# Swaps in a minibinder against a Myroides membrane-bound metallopeptidase

The target is a membrane-bound metallopeptidase from Myroides, or possibly one domain of it.

Target sequence: MSTGNKKQEQGTEKVPTLLDQAETASSADVVLLEEKVAALESAVSVKDATIEELKGGLKTKEEELNSKDAKIQELEKDKEGLVNELKEEKNIVAQLDALLKSEAPKQQPGENEVLIRFTLSPAGKFKLPYNVGQEVALHEEVAAEIVEAKYAEYVK

Starting binder sequence: MSRRRARRYLRIYRENLADHEEMLRELDEAVPPEESTEAALEKRESIRANIRGARRVIRALLS

The two are predicted to dock like this:
Amino acid sequence: MSTGNKKQEQGTEKVPTLLDQAETASSADVVLLEEKVAALESAVSVKDATIEELKGGLKTKEEELNSKDAKIQELEKDKEGLVNELKEEKNIVAQLDALLKSEAPKQQPGENEVLIRFTLSPAGKFKLPYNVGQEVALHEEVAAEIVEAKYAEYVK
Amino acid sequence: MSRRRARRYLRIYRENLADHEEMLRELDEAVPPEESTEAALEKRESIRANIRGARRVIRALLS
């Protein structure tokens, strides 16, 4: 509401009075400022909603990271247990091998020979006079048959 | 050593021992010890050495 909102009509080309211009300009300026305030309030409301969405997303990611970290720790514990079991198995195999060995020299594979270690009795199926755990150099074709049957493993 | 692991190795080595004992029996049937060549005597002794080795492993697994 403009106080002193009084237009003077004078002949010829009318120029609004300074009061009319001031009232009109002041009223127009208030409307423009109110529109800016409303736009800023709307922008703040949108940004607040975005912030809350990002906070929710961040919380979800944190929970996922914590869950994955717990899973990793479980897997690392399982891996350590398996590594220790493998080490113990290798030590047992080495001790059993030592109990089998007389002072016979270690075999070196010749041309077209490979070294294998028996994991199952070769004296039965294959009629070979060797013990489980013994390392023997055999022709590569014979060794491959035994390894394919899973009665031995290659040694290097 | 776990009991499961010991039972696994016992089964494997007992089978290996039995296979060698059969191999020795077959050799004795084919070539009686009194009629053996030097090669047959060496093979027989090699099999007996393997039997002794397998028995040592089995004894250790049972201890």
């Amino acid at each position: 509401m403009s106080t002193g909102n009084k237009k003077q009509e004078q002949g010829t080309e009318k120029v609004p009075t300074l009061l009319d211009q001031a009232e009109t300009a002041s009223s127009a300026d208030v409307v423009l400022l109110e529109e800016k305030v409303a736009a800023l309030e709307s922008a703040v409301s949108v940004k607040d909603a975005t912030i809350e969405e990002l906070k929710g997303g961040l919380k979800t990611k944190e929970e996922e990271l914590n869950s994955k970290d717990a899973k990793i720790q479980e897997l690392e514990k399982d891996k350590e247990g398996l590594v220790n079991e493998l080490k113990e198995e290798k030590n047992i195999v080495a001790q059993l091998d030592a109990l089998l060995k007389s002072e016979a020299p270690k075999q070196q594979p010749g041309e077209n020979e490979v070294l294998i270690r028996f994991t199952l009795s070769p004296a039965g199926k294959f009629k070979l006079p060797y013990n489980v755990g013994q390392e023997v150099a055999l022709h590569e074709e014979v060794a491959a048959e035994i390894v394919e049957a899973k009665y031995a493993e290659y040694v290097k | 050593m776990s009991r499961r692991r010991a039972r696994r190795y016992l089964r494997i080595y007992r089978e290996n021992l039995a296979d060698h004992e059969e191999m020795l029996r077959e050799l004795d049937e084919a070539v009686p010890p009194e009629e053996s060549t030097e090669a047959a005597l060496e093979k027989r002794e090699s099999i007996r050495a393997n039997i002794r080795g397998a028995r040592r492993v089995i004894r250790a697994l049972l201890s």

All structures and binding effects described here come from prediction rather than measurement.

## Round 1: p.Tyr13Trp

The binder with p.Tyr13Trp is predicted to be a comparable hit to the starting design, which remains the current lead. In the binder's first helix, Tyr13 packs against target Leu96 and Val132 and hydrogen-bonds to the Val132 backbone. Tryptophan still touches Val132 but trades that bond and Leu96 for target Leu100 and Asn131. Binder Arg5 and Arg8 lose salt bridges to target Glu88 and Glu89, respectively, and binder Tyr9 stops packing against Glu89. Gains and losses plausibly cancel.

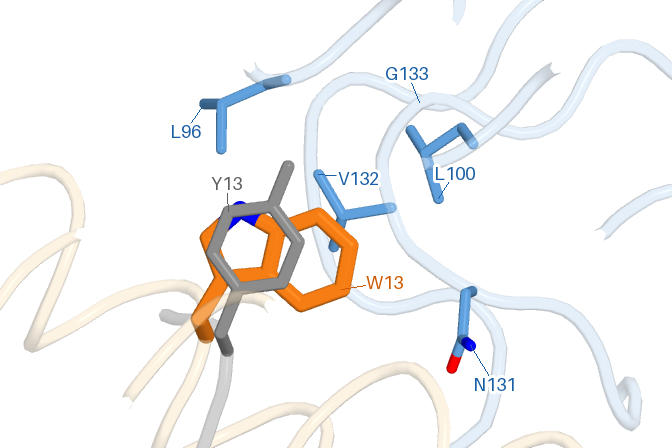
Close-up of p.Tyr13Trp, with the old side chain gray, the new one orange, and target Leu96, Leu100, Asn131, Val132 and Gly133 blue. Throughout, dashed lines are the polar contacts of just the one model drawn; the text follows the consensus of the predictions, so the two can differ.

## Round 2: p.Ser46Ala

Predicted binding by the p.Ser46Ala variant surpasses that of the current lead, and the swap is carried forward. Neither serine nor alanine at this second-helix position touches the target consistently, so contacts do not explain the gain. Alanine's greater helix propensity may contribute.

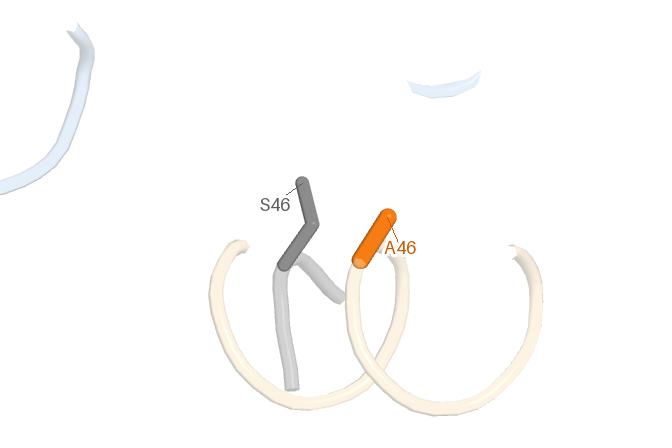
Close-up of p.Ser46Ala, with no target residue near enough to be drawn.

## Round 3: p.Glu26Trp

Next evaluated is p.Glu26Trp, and the result is modelled as a far looser binder than the current lead. Glu26, in the binder's first helix, forms a salt bridge with Lys127 in a target loop. The variant cannot be placed reliably on the target, perhaps because a bulky neutral ring cannot replace that charge pairing.

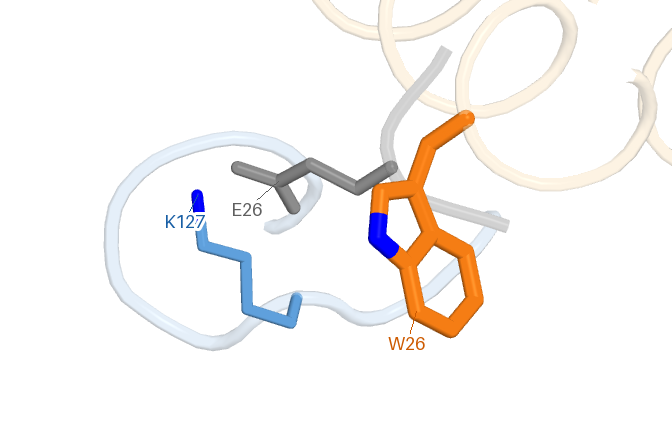
The p.Glu26Trp swap beside target Lys127.

## Round 4: p.Tyr13Ile + p.Ala54Lys

One would expect the p.Tyr13Ile + p.Ala54Lys variant to bind much more weakly than the current lead. No dependable binding mode emerges. Isoleucine lacks the ring and hydroxyl with which binder Tyr13 engages target Leu96 and Val132. In the second helix, lysine puts a long, charged side chain where Ala54 only grazes target Asn131. Either swap, or both, could be responsible.

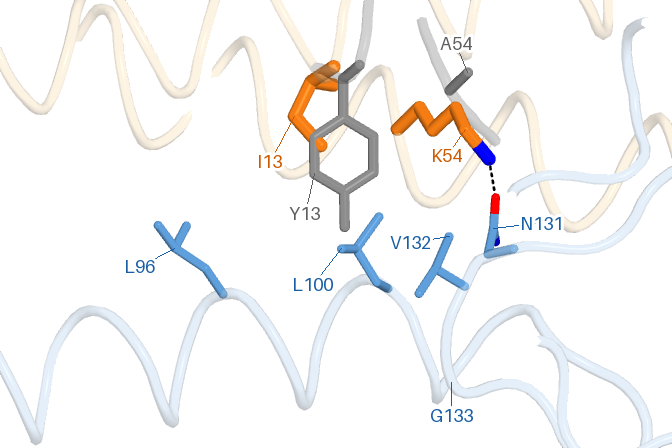
The p.Tyr13Ile + p.Ala54Lys swaps with target Leu96, Leu100, Asn131, Val132 and Gly133.

## Round 5: p.Tyr9Asn

The computed affinity of the p.Tyr9Asn variant comes out far behind that of the current lead. From the binder's first helix, Tyr9 lies against Glu89, Ile92 and Leu96 on the target helix and hydrogen-bonds to Glu89. The variant's placement is uncertain, but asparagine is probably too short and polar to cover this largely hydrophobic surface.

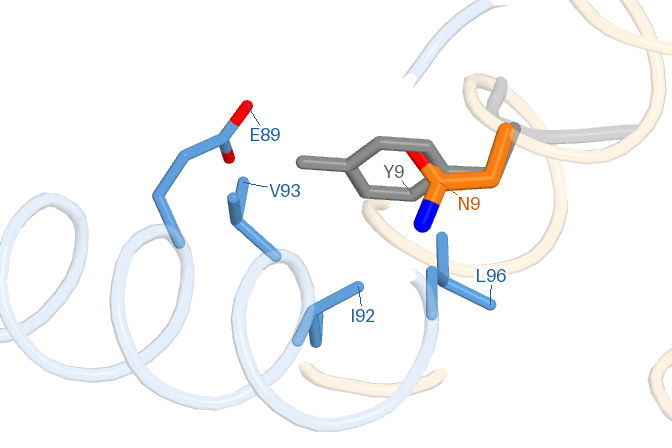
The p.Tyr9Asn variant overlaid on the earlier design's pose, with target Glu89, Ile92, Val93 and Leu96.

## Round 6: p.His20Trp

The p.His20Trp variant is predicted to bind far less avidly than the current lead. His20, in the binder's first helix, nestles against target loop residues Ala123, Tyr130 and Asn131. Tryptophan yields no convincing complex, which suggests that its larger ring system does not fit there.

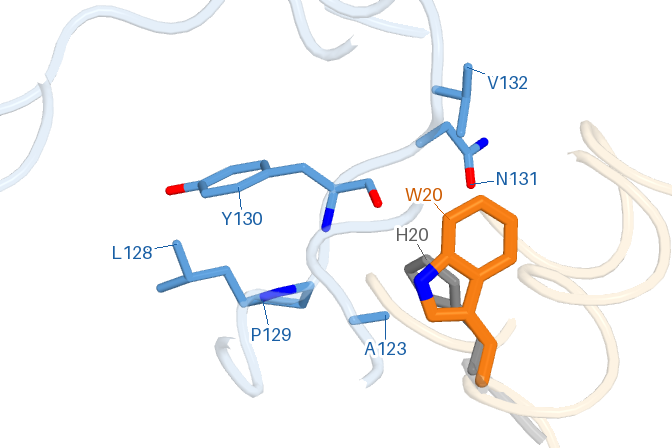
The p.His20Trp variant overlaid on the earlier design's pose, with target Ala123 and Leu128 through Val132.

## Round 7: p.Tyr13Trp

The binder with p.Tyr13Trp, now in the Ala46 background, is a weaker predicted hit than the current lead. Tryptophan again gives up target Leu96 and the hydrogen bond to the Val132 backbone while reaching Leu100 and Asn131. This time binder Val57 also loses contact with target Leu100. Why the outcome differs from round 1 is uncertain, but the larger ring helps in neither background.

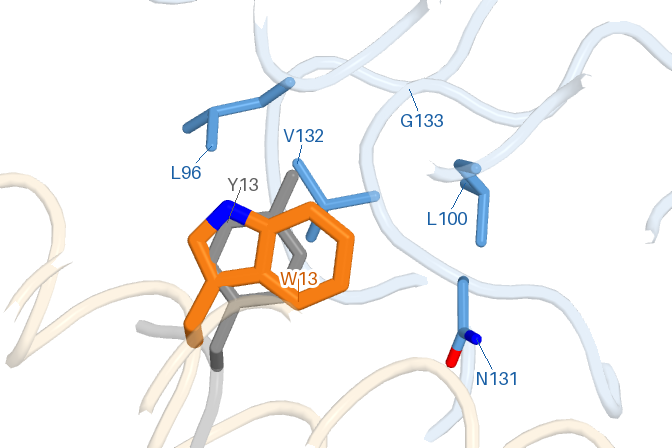
The p.Tyr13Trp swap among target Leu96, Leu100, Asn131, Val132 and Gly133.

## Round 8: p.Met23Pro

Modelled binding by the p.Met23Pro variant trails that of the current lead by a wide margin. Binder Met23 spreads across target Ala123, Lys127, Leu128 and Pro129, whereas the variant has no well-defined position on the target. Proline lacks methionine's reach and, having no backbone amide hydrogen, may also distort the first helix.

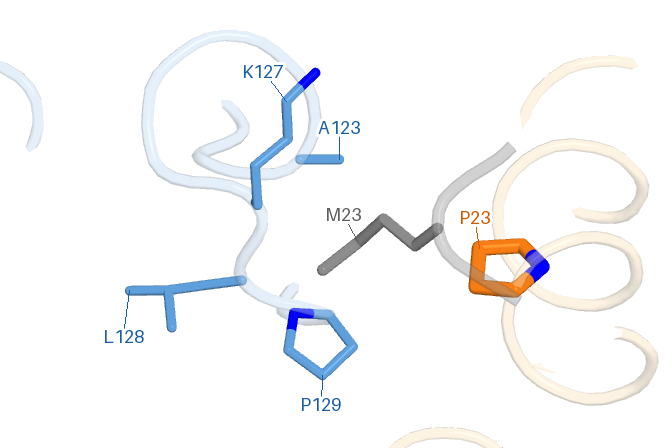
The p.Met23Pro swap with target Ala123, Lys127, Leu128 and Pro129.

## Round 9: p.Arg5Glu

Evaluating p.Arg5Glu gives a binder predicted to hold the target more loosely than the current lead. Early in the binder's first helix, Arg5 forms salt bridges with target Glu88 and Glu89, hydrogen-bonds to the Glu85 backbone and rests against Glu85 and Ile92. Glutamate makes no lasting contact, probably because this acidic patch repels it. The binder shifts, so that its Met1 and Tyr9 lose target Ile92 and its Tyr13 loses target Leu96.

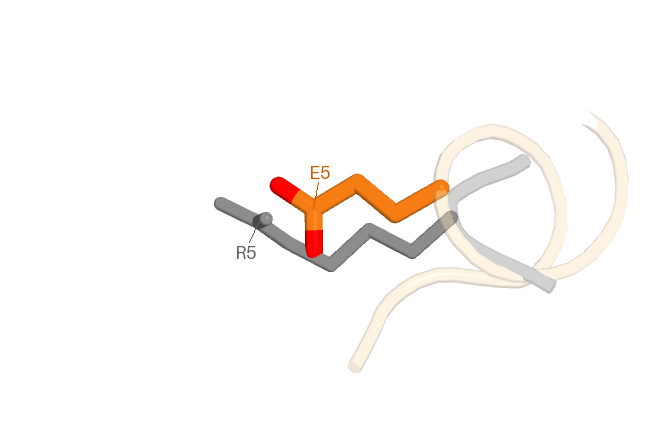
The p.Arg5Glu swap, with the old binder overlaid on the new pose and no target residue close enough to be drawn.

## Round 10: p.Met23Val

Compared with the current lead, one would expect the p.Met23Val variant to bind much more weakly. No reliable complex emerges. Valine is hydrophobic but short and β-branched, and probably cannot span target Ala123 and Lys127 through Pro129 as methionine does. Together with the proline result, this suggests that binder position 23 needs length, good helix propensity or both.

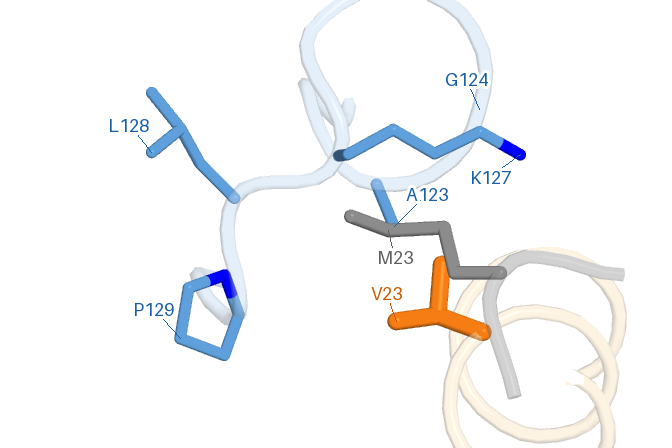
The p.Met23Val swap with target Ala123, Gly124, Lys127, Leu128 and Pro129.

## Round 11: p.Asn50Leu

Set against the current lead, the predicted affinity of the p.Asn50Leu variant comes out far behind. Asn50, in the binder's second helix, hydrogen-bonds to the backbone of target Pro129. It also packs against target Asn131 and bonds to it through its own backbone. The variant cannot be positioned with confidence. Leucine's side chain cannot hydrogen-bond and may leave the loop's backbone without a polar partner.

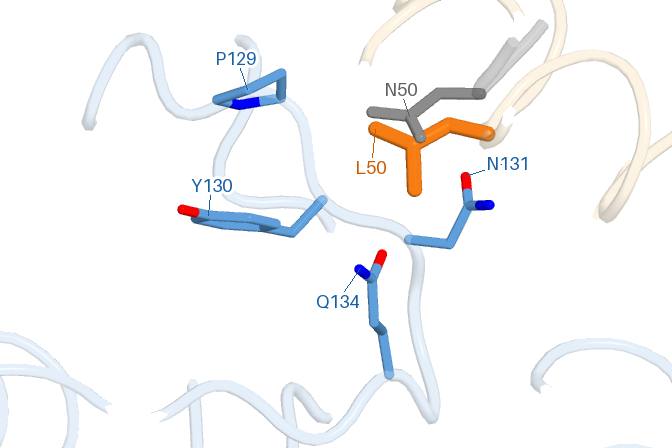
The p.Asn50Leu swap with target Pro129, Tyr130, Asn131 and Gln134.

## Round 12: p.Val57Gln

The p.Val57Gln variant is expected to bind far less avidly than the current lead. Val57, in the binder's second helix, sits against target Leu96 and Leu100. Glutamine leaves the binding mode unresolved, plausibly because a longer, polar side chain suits this leucine patch poorly.

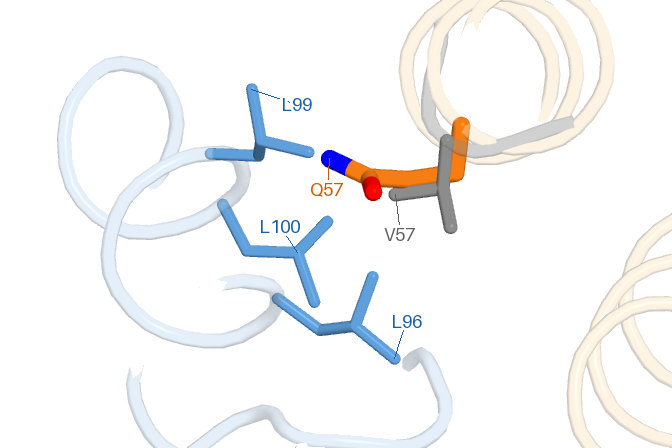
The p.Val57Gln variant overlaid on the earlier design's pose, with target Leu96, Leu99 and Leu100.

## Round 13: p.Gly53Met

The binder with p.Gly53Met is a stronger predicted hit than the current lead, and the swap is kept alongside Ala46. Gly53, in the binder's second helix, only brushes target Leu100 and Asn131, whereas methionine packs against Leu99, Leu100 and Glu103. Binder Arg5 loses its salt bridge to target Glu88, and binder Arg56 loses its hydrogen bond to the target Leu99 backbone and its packing against Glu103. Filling the space beside the leucines apparently outweighs these losses, and replacing glycine may also steady the helix.

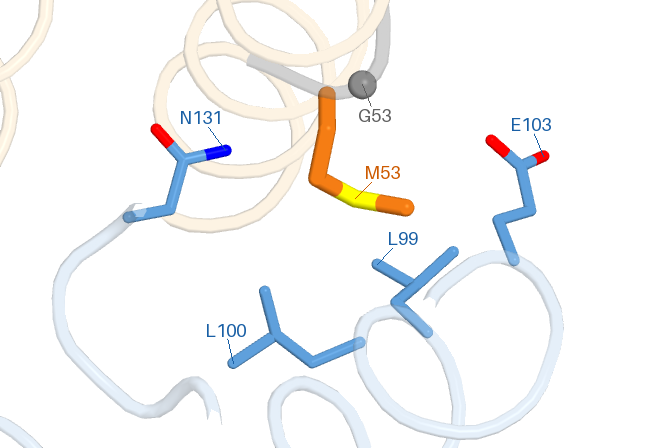
The p.Gly53Met swap with target Leu99, Leu100, Glu103 and Asn131.

## Round 14: p.Tyr9Asn + p.Val57Asn

Computed binding by the p.Tyr9Asn + p.Val57Asn variant falls far short of that of the current lead. In the lead, binder Tyr9 hydrogen-bonds to target Glu89 and binder Val57 touches target Leu100. The variant has no trustworthy placement. The swaps are not separated here, although p.Tyr9Asn alone was very damaging in an earlier lead, as was another amide at position 57.

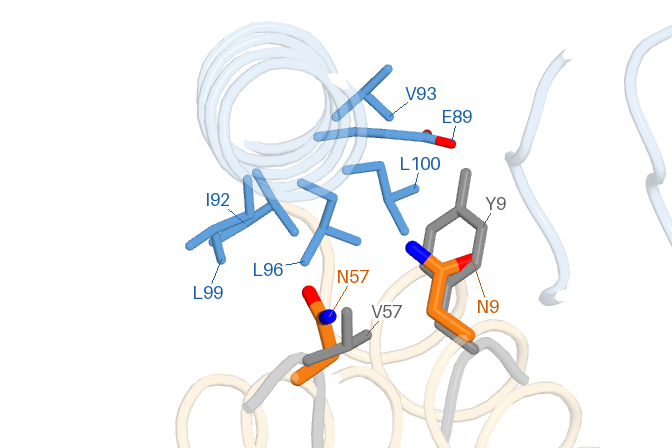
The p.Tyr9Asn + p.Val57Asn variant overlaid on the earlier design's pose, with target Glu89, Ile92, Val93, Leu96, Leu99 and Leu100.

## Round 15: p.Asn16Asp + p.Asn50Ser

With p.Asn16Asp + p.Asn50Ser under evaluation, the result is modelled as a tighter binder than the current lead, and both swaps are carried forward. In the binder's first helix, Asp16 keeps asparagine's hydrogen bond to target Ser121 and its packing against Ser121 and Val132. It gives up bonds to the target Tyr130 and Val132 backbones and hydrogen-bonds to Asn131 instead of packing against it. Binder Ser50 also stops packing against Asn131 but preserves the hydrogen bonds to target Pro129 and Asn131, which may be why serine is tolerated where leucine is not.

Nearby, binder His20 exchanges packing against target Tyr130 and Asn131 for a hydrogen bond to the Tyr130 backbone. Binder Asp19 loses its bond to the target Gly124 backbone but settles against Ser121, and binder Ala46 now reaches target Pro129. The gain may reflect a better overall fit to the loop and cannot be assigned to either swap alone.

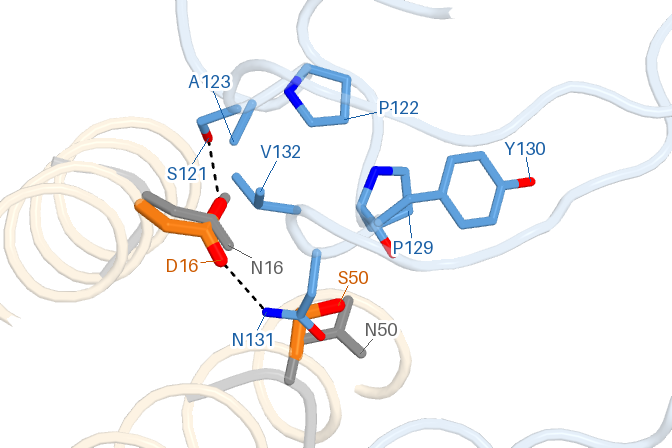
The p.Asn16Asp + p.Asn50Ser swaps with target Ser121 through Ala123 and Pro129 through Val132.

## Round 16: p.Arg4Phe

The p.Arg4Phe variant is predicted to bind about as well as the current lead, and the swap is not kept. Arg4, in the binder's first helix, only skims target Glu85, and phenylalanine finds no consistent partner. Although binder Asp19 loses its packing against target Ser121, position 4 appears peripheral.

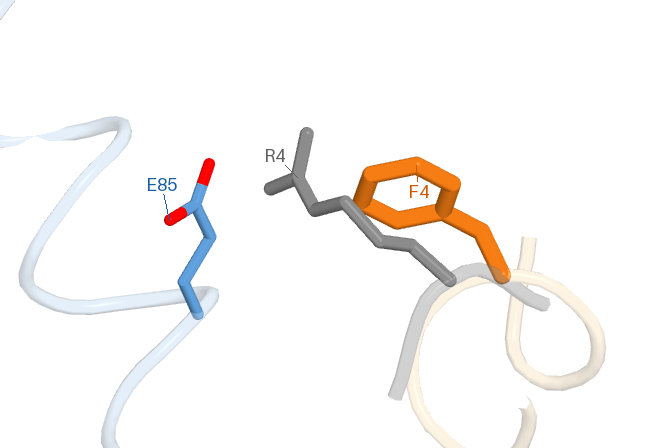
The p.Arg4Phe swap beside target Glu85.

## Final design: p.Asn16Asp + p.Ser46Ala + p.Asn50Ser + p.Gly53Met

The best design overall is the lead from round 15. It is predicted to bind far better than the starting design, and its interface is modelled with confidence.

Final binder sequence: MSRRRARRYLRIYREDLADHEEMLRELDEAVPPEESTEAALEKREAIRASIRMARRVIRALLS

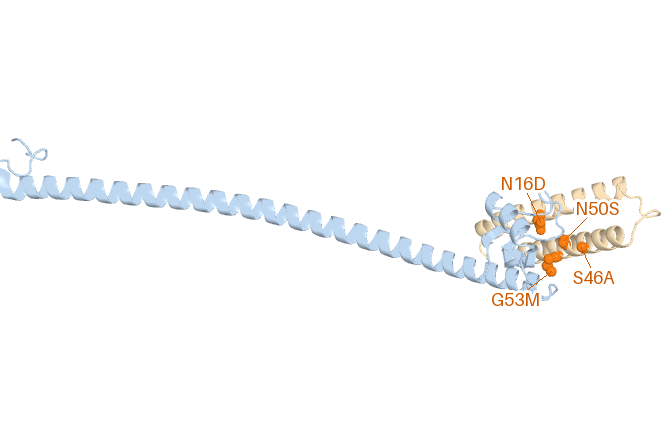
The whole final complex, with the target pale blue, the binder pale orange and the side chains that differ from the start as orange spheres.

Along the target helix, the predictions favor a positive charge at binder position 5, facing target Glu85 and Glu89, and tyrosine at position 9, bonding to Glu89 while covering Ile92 and Leu96. The target's Leu96, Leu99 and Leu100 are best met by hydrophobic side chains such as binder Met53 and Val57. Binder Leu61 and Arg56 also contact this helix, but neither was varied.

Along the target loop, the predictions favor hydrogen bonding from binder Tyr13, His20 and the combination of Asp16 with Ser50. They also favor a long, flexible hydrophobic side chain at position 23, glutamate at 26 opposite target Lys127, and alanine at 46.

They disfavor a negative charge at binder position 5, polar amides at 9 or 57, proline or valine at 23, and leucine at 50. Tryptophan brings no predicted benefit at 13 and a large penalty at 20 or 26, so added bulk appears useful mainly where there is room for it, as at position 53.